Scientist: The target is a cytoplasmic protein from Gammaproteobacteria, possibly just one domain of it. The site is mostly loops, with a little helix.

The target sequence is MENVEKAHGHSANHRREIEKSEICGCFYCLSIFTPKEIVDWCDVYADEVGGLKYGHTAICPKCSIDSVLGSDSGYQITRDFLSQMNSRWF

The starting nanobody, numbered sequentially rather than by an antibody scheme, is QVQLQESGGGLVQAGGSLRLSCKASGIISGILAMTWYRQAPGKERELVALISRTGYIRTVDSVKGRFTISRDNVQNTVYLEMNNLKPEDTAVYYCNAMRGLYRPDYWGQGTQVTVSS

A model of the two together, with the target as the first chain:
């Protein structure tokens, strides 16, 4: 069983991690998709390096909930793991 | 800030219908989902129905087929169409706007729905 408690920390302010990921998943609606399918982001603020405002948290392209994990987090993006996350956090 | 104004609650006989409305105003561009919750006396607040920004809908099994959530994007209003009401649907119904899992939600004041037998 993978650690759903620690994985939760990889679902916000994680734009760099998401953009490096090969696959992403939503633990609210359990959909699986590629990073290219993400068209919307929340948690908009200026970053520390560039000062430009942009969204730092991925929004699920299917259900629009900000409950997205990317594979670069080190967690497996499977329906089973996403279901475990859903049960713990929803 | 987001303000939520609920309306449409009241007293109705079992088998009857009501339509709840929740009008959102203020800075609404960041809302990811609108949700109806309810809380019956002595019970925890529970999700009834959600409609997300993409139009994804979730409805709790106990009201599936009887309650329908919908949205009017021109009026920035979310509706809960409640049909075949039962006494166990009696509760205060709350409108909720979610801006993100890690940010505080916005809540309406609640509207009482009372279903008499």

Colleague: All the structures and binding outcomes here come from computation, not measurement. Each design is compared with the parent, the best so far. Swapped residues are the binder's, and the partners they touch are the target's.

Scientist: In CDR3, Leu101 touches Ile65, Asp66, Ser67 and Phe90, while Tyr102 meets His8, Ser11 and Ala12. What about isoleucine in place of Leu101 and histidine in place of Tyr102?

Colleague: The predicted effect is positive, so this becomes the parent. Ile101 trades Ile65 for Phe27 and keeps a backbone hydrogen bond to Asp66. His102 still bonds to Ser11, and rests against His8 without bonding to it. Isoleucine may suit the aromatic neighbours, but neither swap can be credited alone.

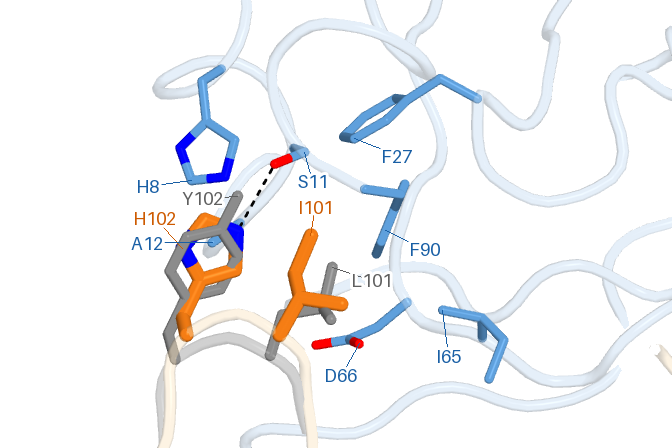
Isoleucine at 101 and histidine at 102 near target His8, Ser11, Phe27 and Asp66, with old side chains gray, new ones orange and target residues blue. The close-ups each come from a single predicted structure, whose polar contacts are dashed; some don't hold up in repeat predictions, and the text doesn't count them.

Scientist: Leu32 in CDR1 touches Asp66 and bonds through its backbone to Ser64; Arg103 forms a salt bridge with Asp43. Suppose we put phenylalanine in place of Leu32 and methionine in place of Arg103?

Colleague: The predicted effect is strongly negative, with no reliable placement of the binder. Methionine cannot form that salt bridge, and the ring may crowd its neighbours.

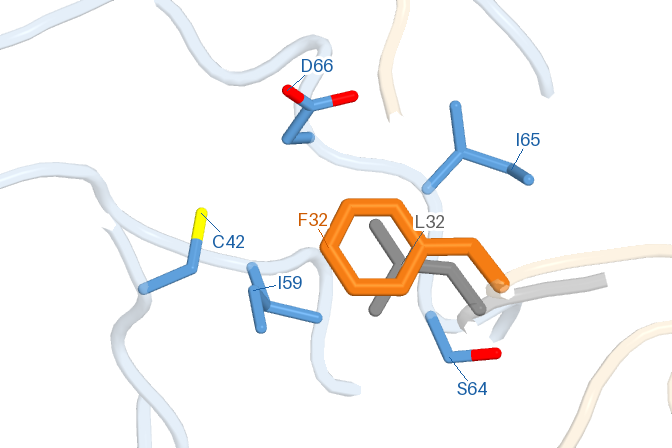
Phenylalanine at 32 near target Ile59, Ser64 and Asp66.

Scientist: And methionine in place of Leu32, with aspartate in place of Arg58, which lies against Tyr28 from CDR2?

Colleague: Here the predicted effect is negative. Met32 reaches Cys42, Ile59 and Ile65, and Asp58 hydrogen-bonds to Tyr28. However, the binder's bonds to Ser64 from position 32 and Ser52 disappear, perhaps outweighing those gains.

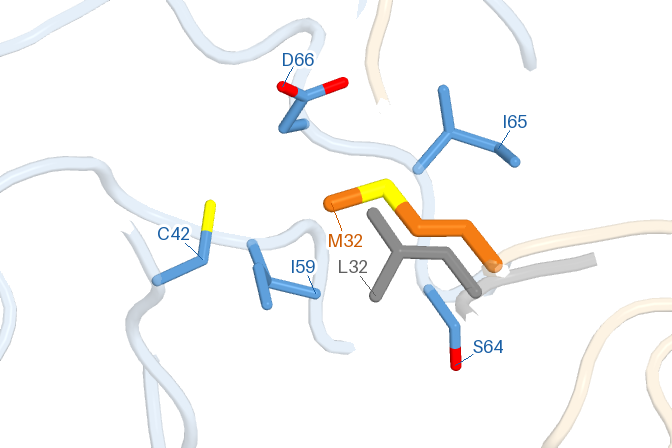
Methionine at 32 near target Cys42, Ile59 and Ile65.

Scientist: In CDR2, Thr54 bonds to the Lys62 backbone and touches Ser64; Tyr56 covers Tyr28, Cys29 and Cys63. How about valine in place of Thr54 and histidine in place of Tyr56?

Colleague: A large negative effect is predicted. Valine has no hydroxyl for that bond, and the smaller histidine reaches only Lys62 and Cys63. Binder Leu32 and Arg53 also lose their backbone bonds to Ser64, suggesting a wider loosening.

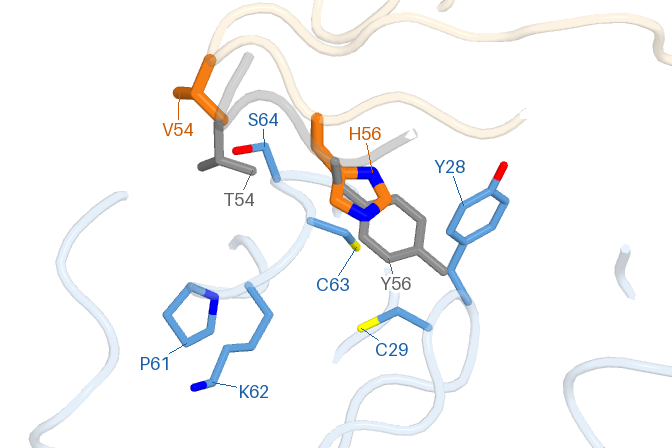
Valine at 54 and histidine at 56 near target Tyr28, Lys62 and Cys63.

Scientist: Also in CDR2, Leu50 touches Tyr28, and Ser52 bonds to Ser64 and the Cys63 backbone. What of tryptophan in place of Leu50 and threonine in place of Ser52?

Colleague: The predicted effect is negative, by a wide margin. Trp50 adds Ile65 and Thr52 keeps the Cys63 bond. But although binder Thr54 gains a bond to Ser64, it loses Lys62, and binder Leu32 and Arg53 lose their Ser64 bonds. Extra bulk probably shifts the loop.

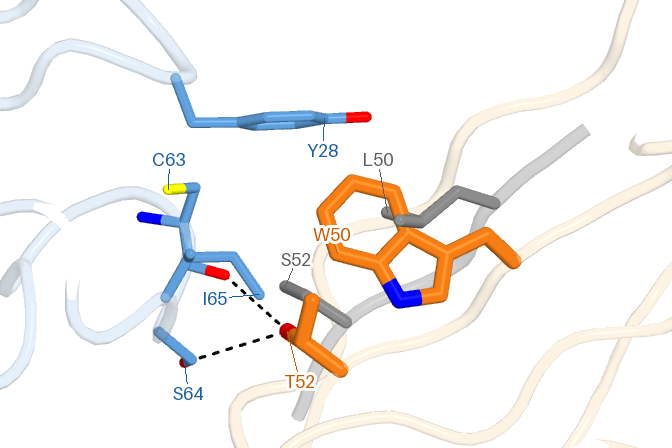
Tryptophan at 50 and threonine at 52 near target Tyr28, Cys63 and Ile65.

Scientist: Tyr56 and Arg58 both lean on Tyr28. What happens with valine in place of Tyr56 and serine in place of Arg58?

Colleague: The effect is predicted to be strongly negative. Val56 merely grazes Lys62 and Ser64, Ser58 finds no lasting partner, and neighbouring hydrogen bonds go. Both seem too short to cover Tyr28.

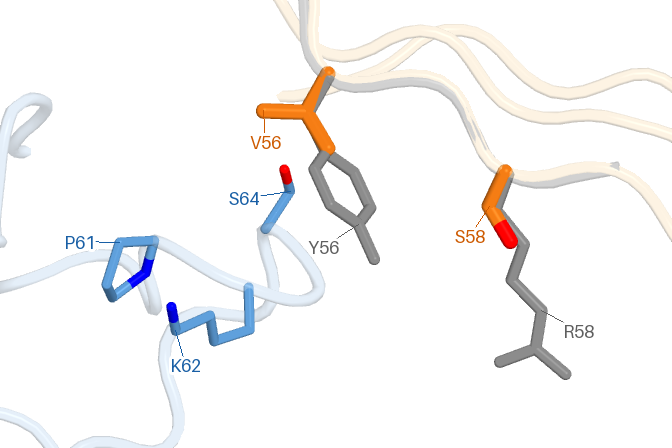
Valine at 56 and serine at 58 near target Pro61, Lys62 and Ser64, with the old binder laid onto the new pose.

Scientist: What about tryptophan in place of Tyr56, over Tyr28, Cys29 and Cys63, and tyrosine in place of Arg103, the partner of Asp43?

Colleague: The predicted effect is positive, and both swaps carry forward. Trp56 keeps those contacts and adds Lys62, while Tyr103 hydrogen-bonds to Asp43, so the salt bridge appears dispensable. The broader ring plausibly covers more surface, though either swap could be responsible.

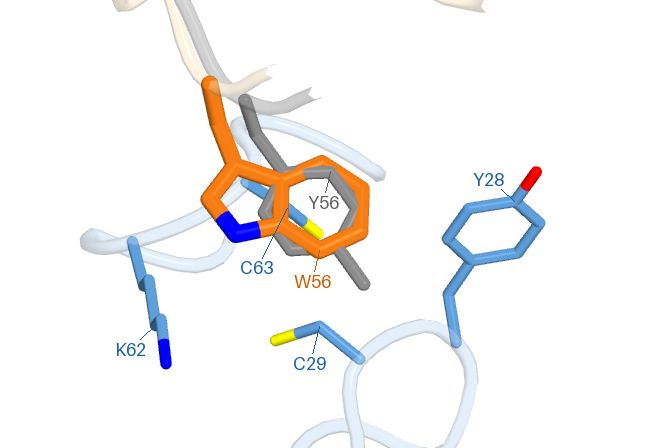
Tryptophan at 56 near target Tyr28, Cys29, Lys62 and Cys63.

Scientist: Next is glutamate in place of Leu50, beside Tyr28, and aspartate in place of Ser52, which bonds to Cys63 and Ser64.

Colleague: That has a large negative predicted effect, and the binding position becomes uncertain. Burying negative charges against an aromatic ring and the target's backbone is probably costly.

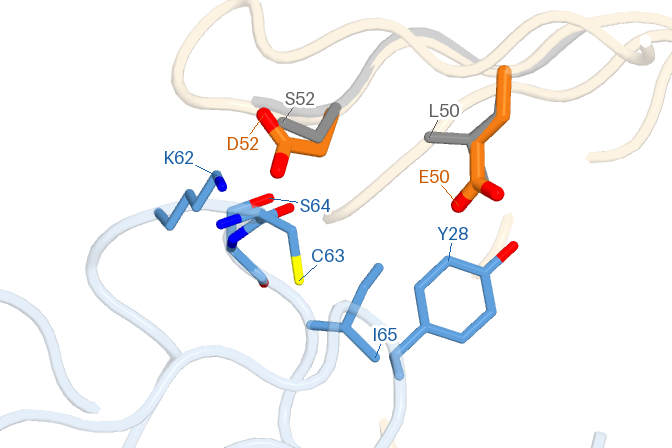
Glutamate at 50 and aspartate at 52 near target Tyr28, Cys63 and Ser64, with the variant laid onto the parent's pose.

Scientist: And asparagine in place of Ser52 alone, at those same partners?

Colleague: The predicted effect is sharply negative. Asn52 keeps the Cys63 bond, but binder Trp56 loses Tyr28, Cys29 and Lys62. Even a modestly larger polar side chain seems to displace its neighbour.

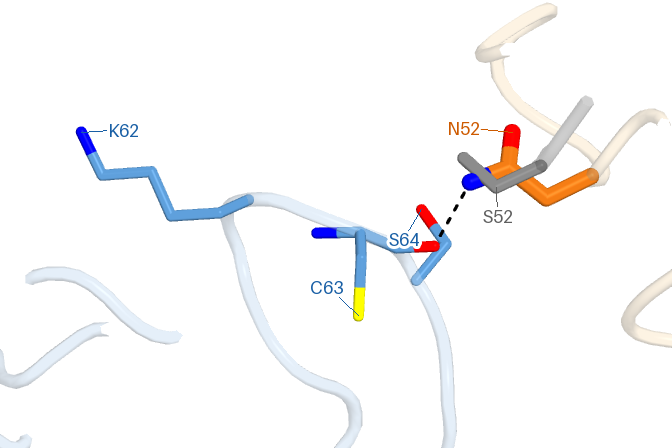
Asparagine at 52 near target Lys62, Cys63 and Ser64.

Scientist: Thr54 bonds to the Lys62 backbone and touches Ser64. What does asparagine in place of Thr54 do?

Colleague: Its predicted effect is positive, making it the parent. Asn54 bonds to the backbones of Pro61 and Lys62, and to Ser64 through both side chain and backbone. Binder Ser52 gives up its Ser64 bond, but the amide's longer reach along this target loop apparently more than compensates.

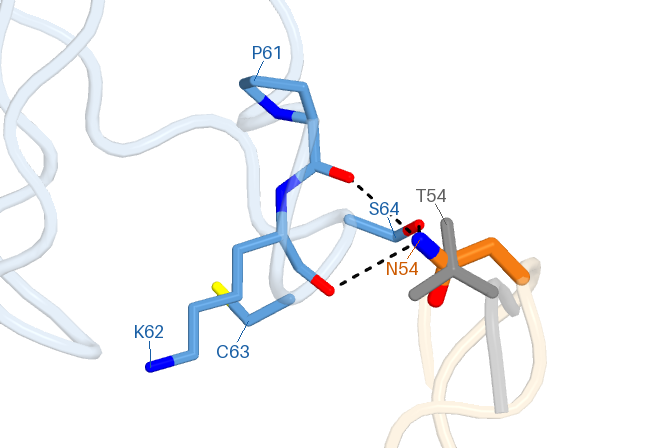
Asparagine at 54 near target Pro61, Lys62 and Ser64.

Scientist: Leu32 now touches just Asp66, and Ser52 bonds just to Cys63. How about lysine in place of Leu32 and valine in place of Ser52?

Colleague: The predicted effect is strongly negative, and no convincing complex emerges. Valine lacks serine's hydroxyl, and lysine may sit poorly near the target's isoleucines, despite the nearby aspartate.

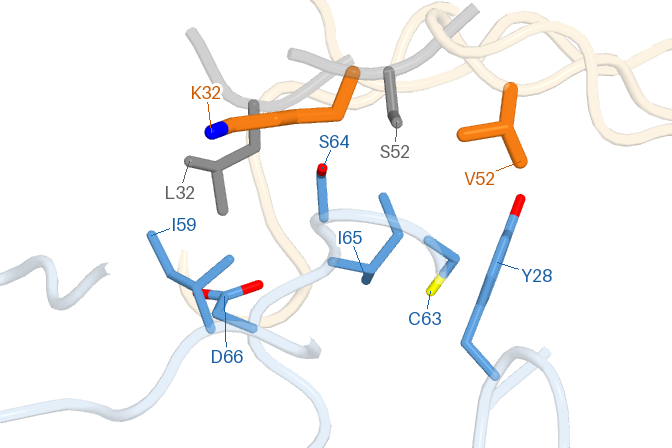
Lysine at 32 and valine at 52 near target Ile59, Cys63, Ile65 and Asp66.

Scientist: What about only leucine in place of Ser52, at the Cys63 backbone?

Colleague: Again a large negative effect is predicted. Leu52 touches Ser64 but loses the Cys63 bond. Binder Asn54 loses bonds to Lys62 and Ser64, and binder Trp56 leaves Tyr28. New contacts with target Ile59 and Ile65 suggest the binder shifts to accommodate the bulk.

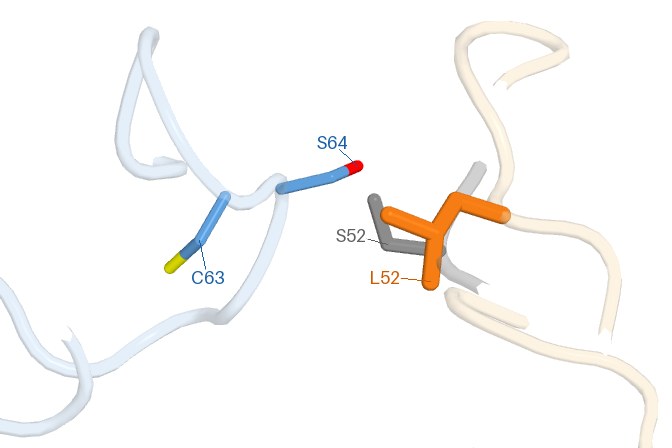
Leucine at 52 near target Cys63 and Ser64.

Scientist: His102 touches His8 and Ala12 and bonds to Ser11; Tyr103 bonds to Asp43. Suppose we put phenylalanine in place of His102 and lysine in place of Tyr103?

Colleague: The predicted effect is negative. Lys103 forms a salt bridge with Asp43, and Phe102 meets His8 and Trp89. Phenylalanine cannot bond to Ser11, which may be the cost.

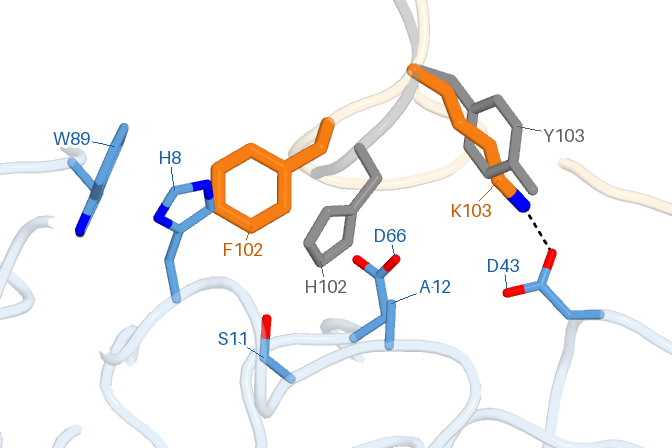
Phenylalanine at 102 and lysine at 103 near target His8, Ser11, Asp43 and Trp89.

Scientist: Ala33 in CDR1 brushes Ile65, and Trp56 spans Tyr28, Cys29, Lys62 and Cys63. What of glutamate in place of Ala33 and methionine in place of Trp56?

Colleague: A strongly negative effect is predicted. Glu33 still only brushes Ile65, Met56 just skims Lys62 and Cys63, and binder Ser52 and Asn54 lose hydrogen bonds. A flexible chain probably cannot replace the broad ring, and the added charge may also hurt.

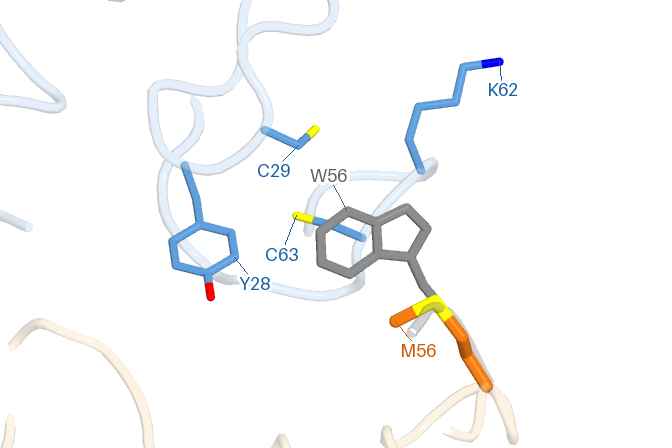
Methionine at 56 near target Tyr28, Cys29, Lys62 and Cys63.

Scientist: In CDR3, Met98 rests against Ile65 and Gly100 grazes Asp66. How about isoleucine in place of Met98 and leucine in place of Gly100?

Colleague: The predicted effect is heavily negative, leaving no trustworthy pose to explain it. The loop may need glycine's flexibility or methionine's unbranched shape.

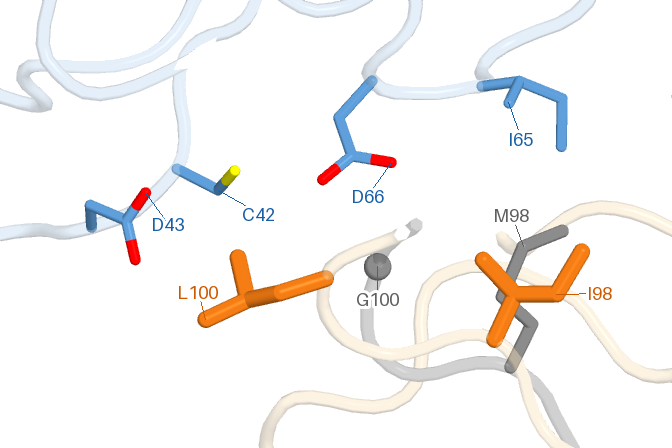
Isoleucine at 98 and leucine at 100 near target Asp43, Ile65 and Asp66.

Scientist: Back at the Ser11 and Asp43 bonds, what about phenylalanine in place of His102 with methionine in place of Tyr103?

Colleague: The predicted effect is negative, and large. Phe102 touches His8 and Ala12, but both bonds vanish, and binder Arg58 stops leaning on Tyr28. The version with Lys103 suffers less, suggesting that Asp43 needs a polar partner.

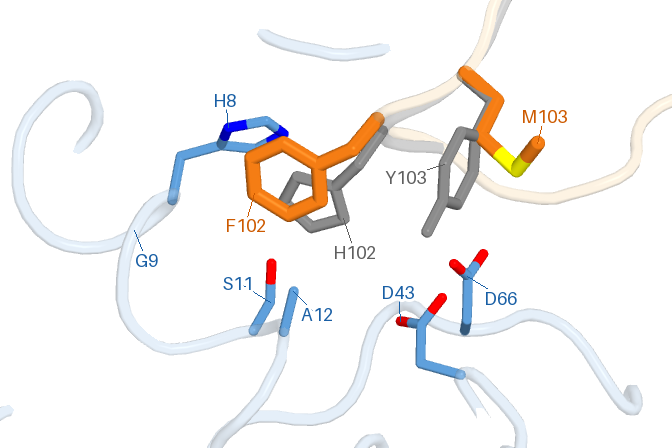
Phenylalanine at 102 and methionine at 103 near target His8, Ser11, Ala12 and Asp43.

Scientist: And asparagine in place of Leu32, beside Asp66, with glutamine in place of His102, beside His8, Ser11 and Ala12?

Colleague: That gives a large negative predicted effect and no dependable binding position. Losing leucine's hydrophobic surface or histidine's ring could each matter.

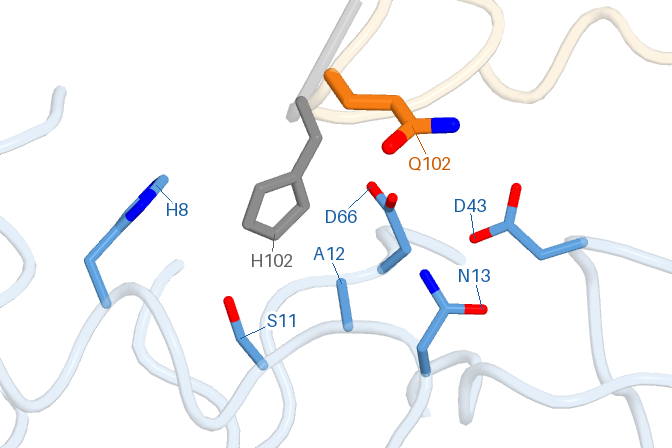
Glutamine at 102 near target His8, Ser11 and Ala12, with the variant laid onto the parent's pose.

Scientist: Which design is best overall?

Colleague: The one combining Asn54, Trp56, Ile101, His102 and Tyr103. Its predicted effect relative to the start is strongly positive, and its interface is modelled with confidence.

Its sequence is QVQLQESGGGLVQAGGSLRLSCKASGIISGILAMTWYRQAPGKERELVALISRNGWIRTVDSVKGRFTISRDNVQNTVYLEMNNLKPEDTAVYYCNAMRGIHYPDYWGQGTQVTVSS

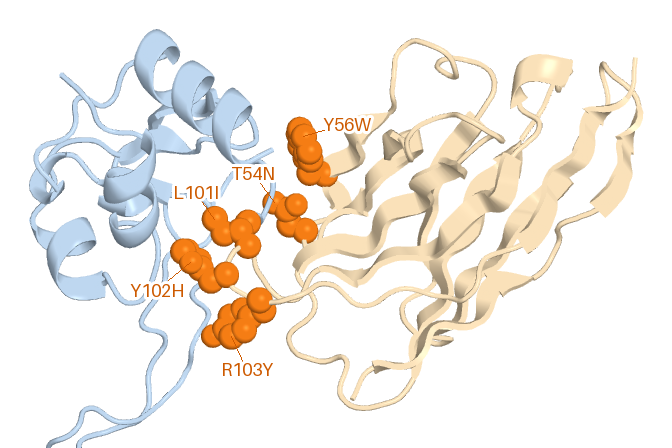
The whole final complex, with the target pale blue, the binder pale orange and side chains that differ from the start as orange spheres.

Scientist: So what does this target want from a binder?

Colleague: In CDR2, the predictions favor hydrogen bonds to the target loop from Pro61 to Ser64, made by a small serine at 52 and asparagine at 54. They favor a broad aromatic at 56 over target Tyr28 and Cys29, flanked by binder Arg58, while binder Arg53, never swapped, pairs with target Asp40.

In CDR3, they favor methionine at 98 against target Ile65, isoleucine at 101 against target Phe27 and Phe90, a hydrogen-bonding ring at 102 for target Ser11, and a polar partner at 103 for target Asp43.

They argue against enlarging binder Ser52, shrinking position 56 or leaving target Asp43 unpaired. Replacing binder Leu32, Leu50 or Gly100 also looks unfavorable, though those swaps only appear in pairs.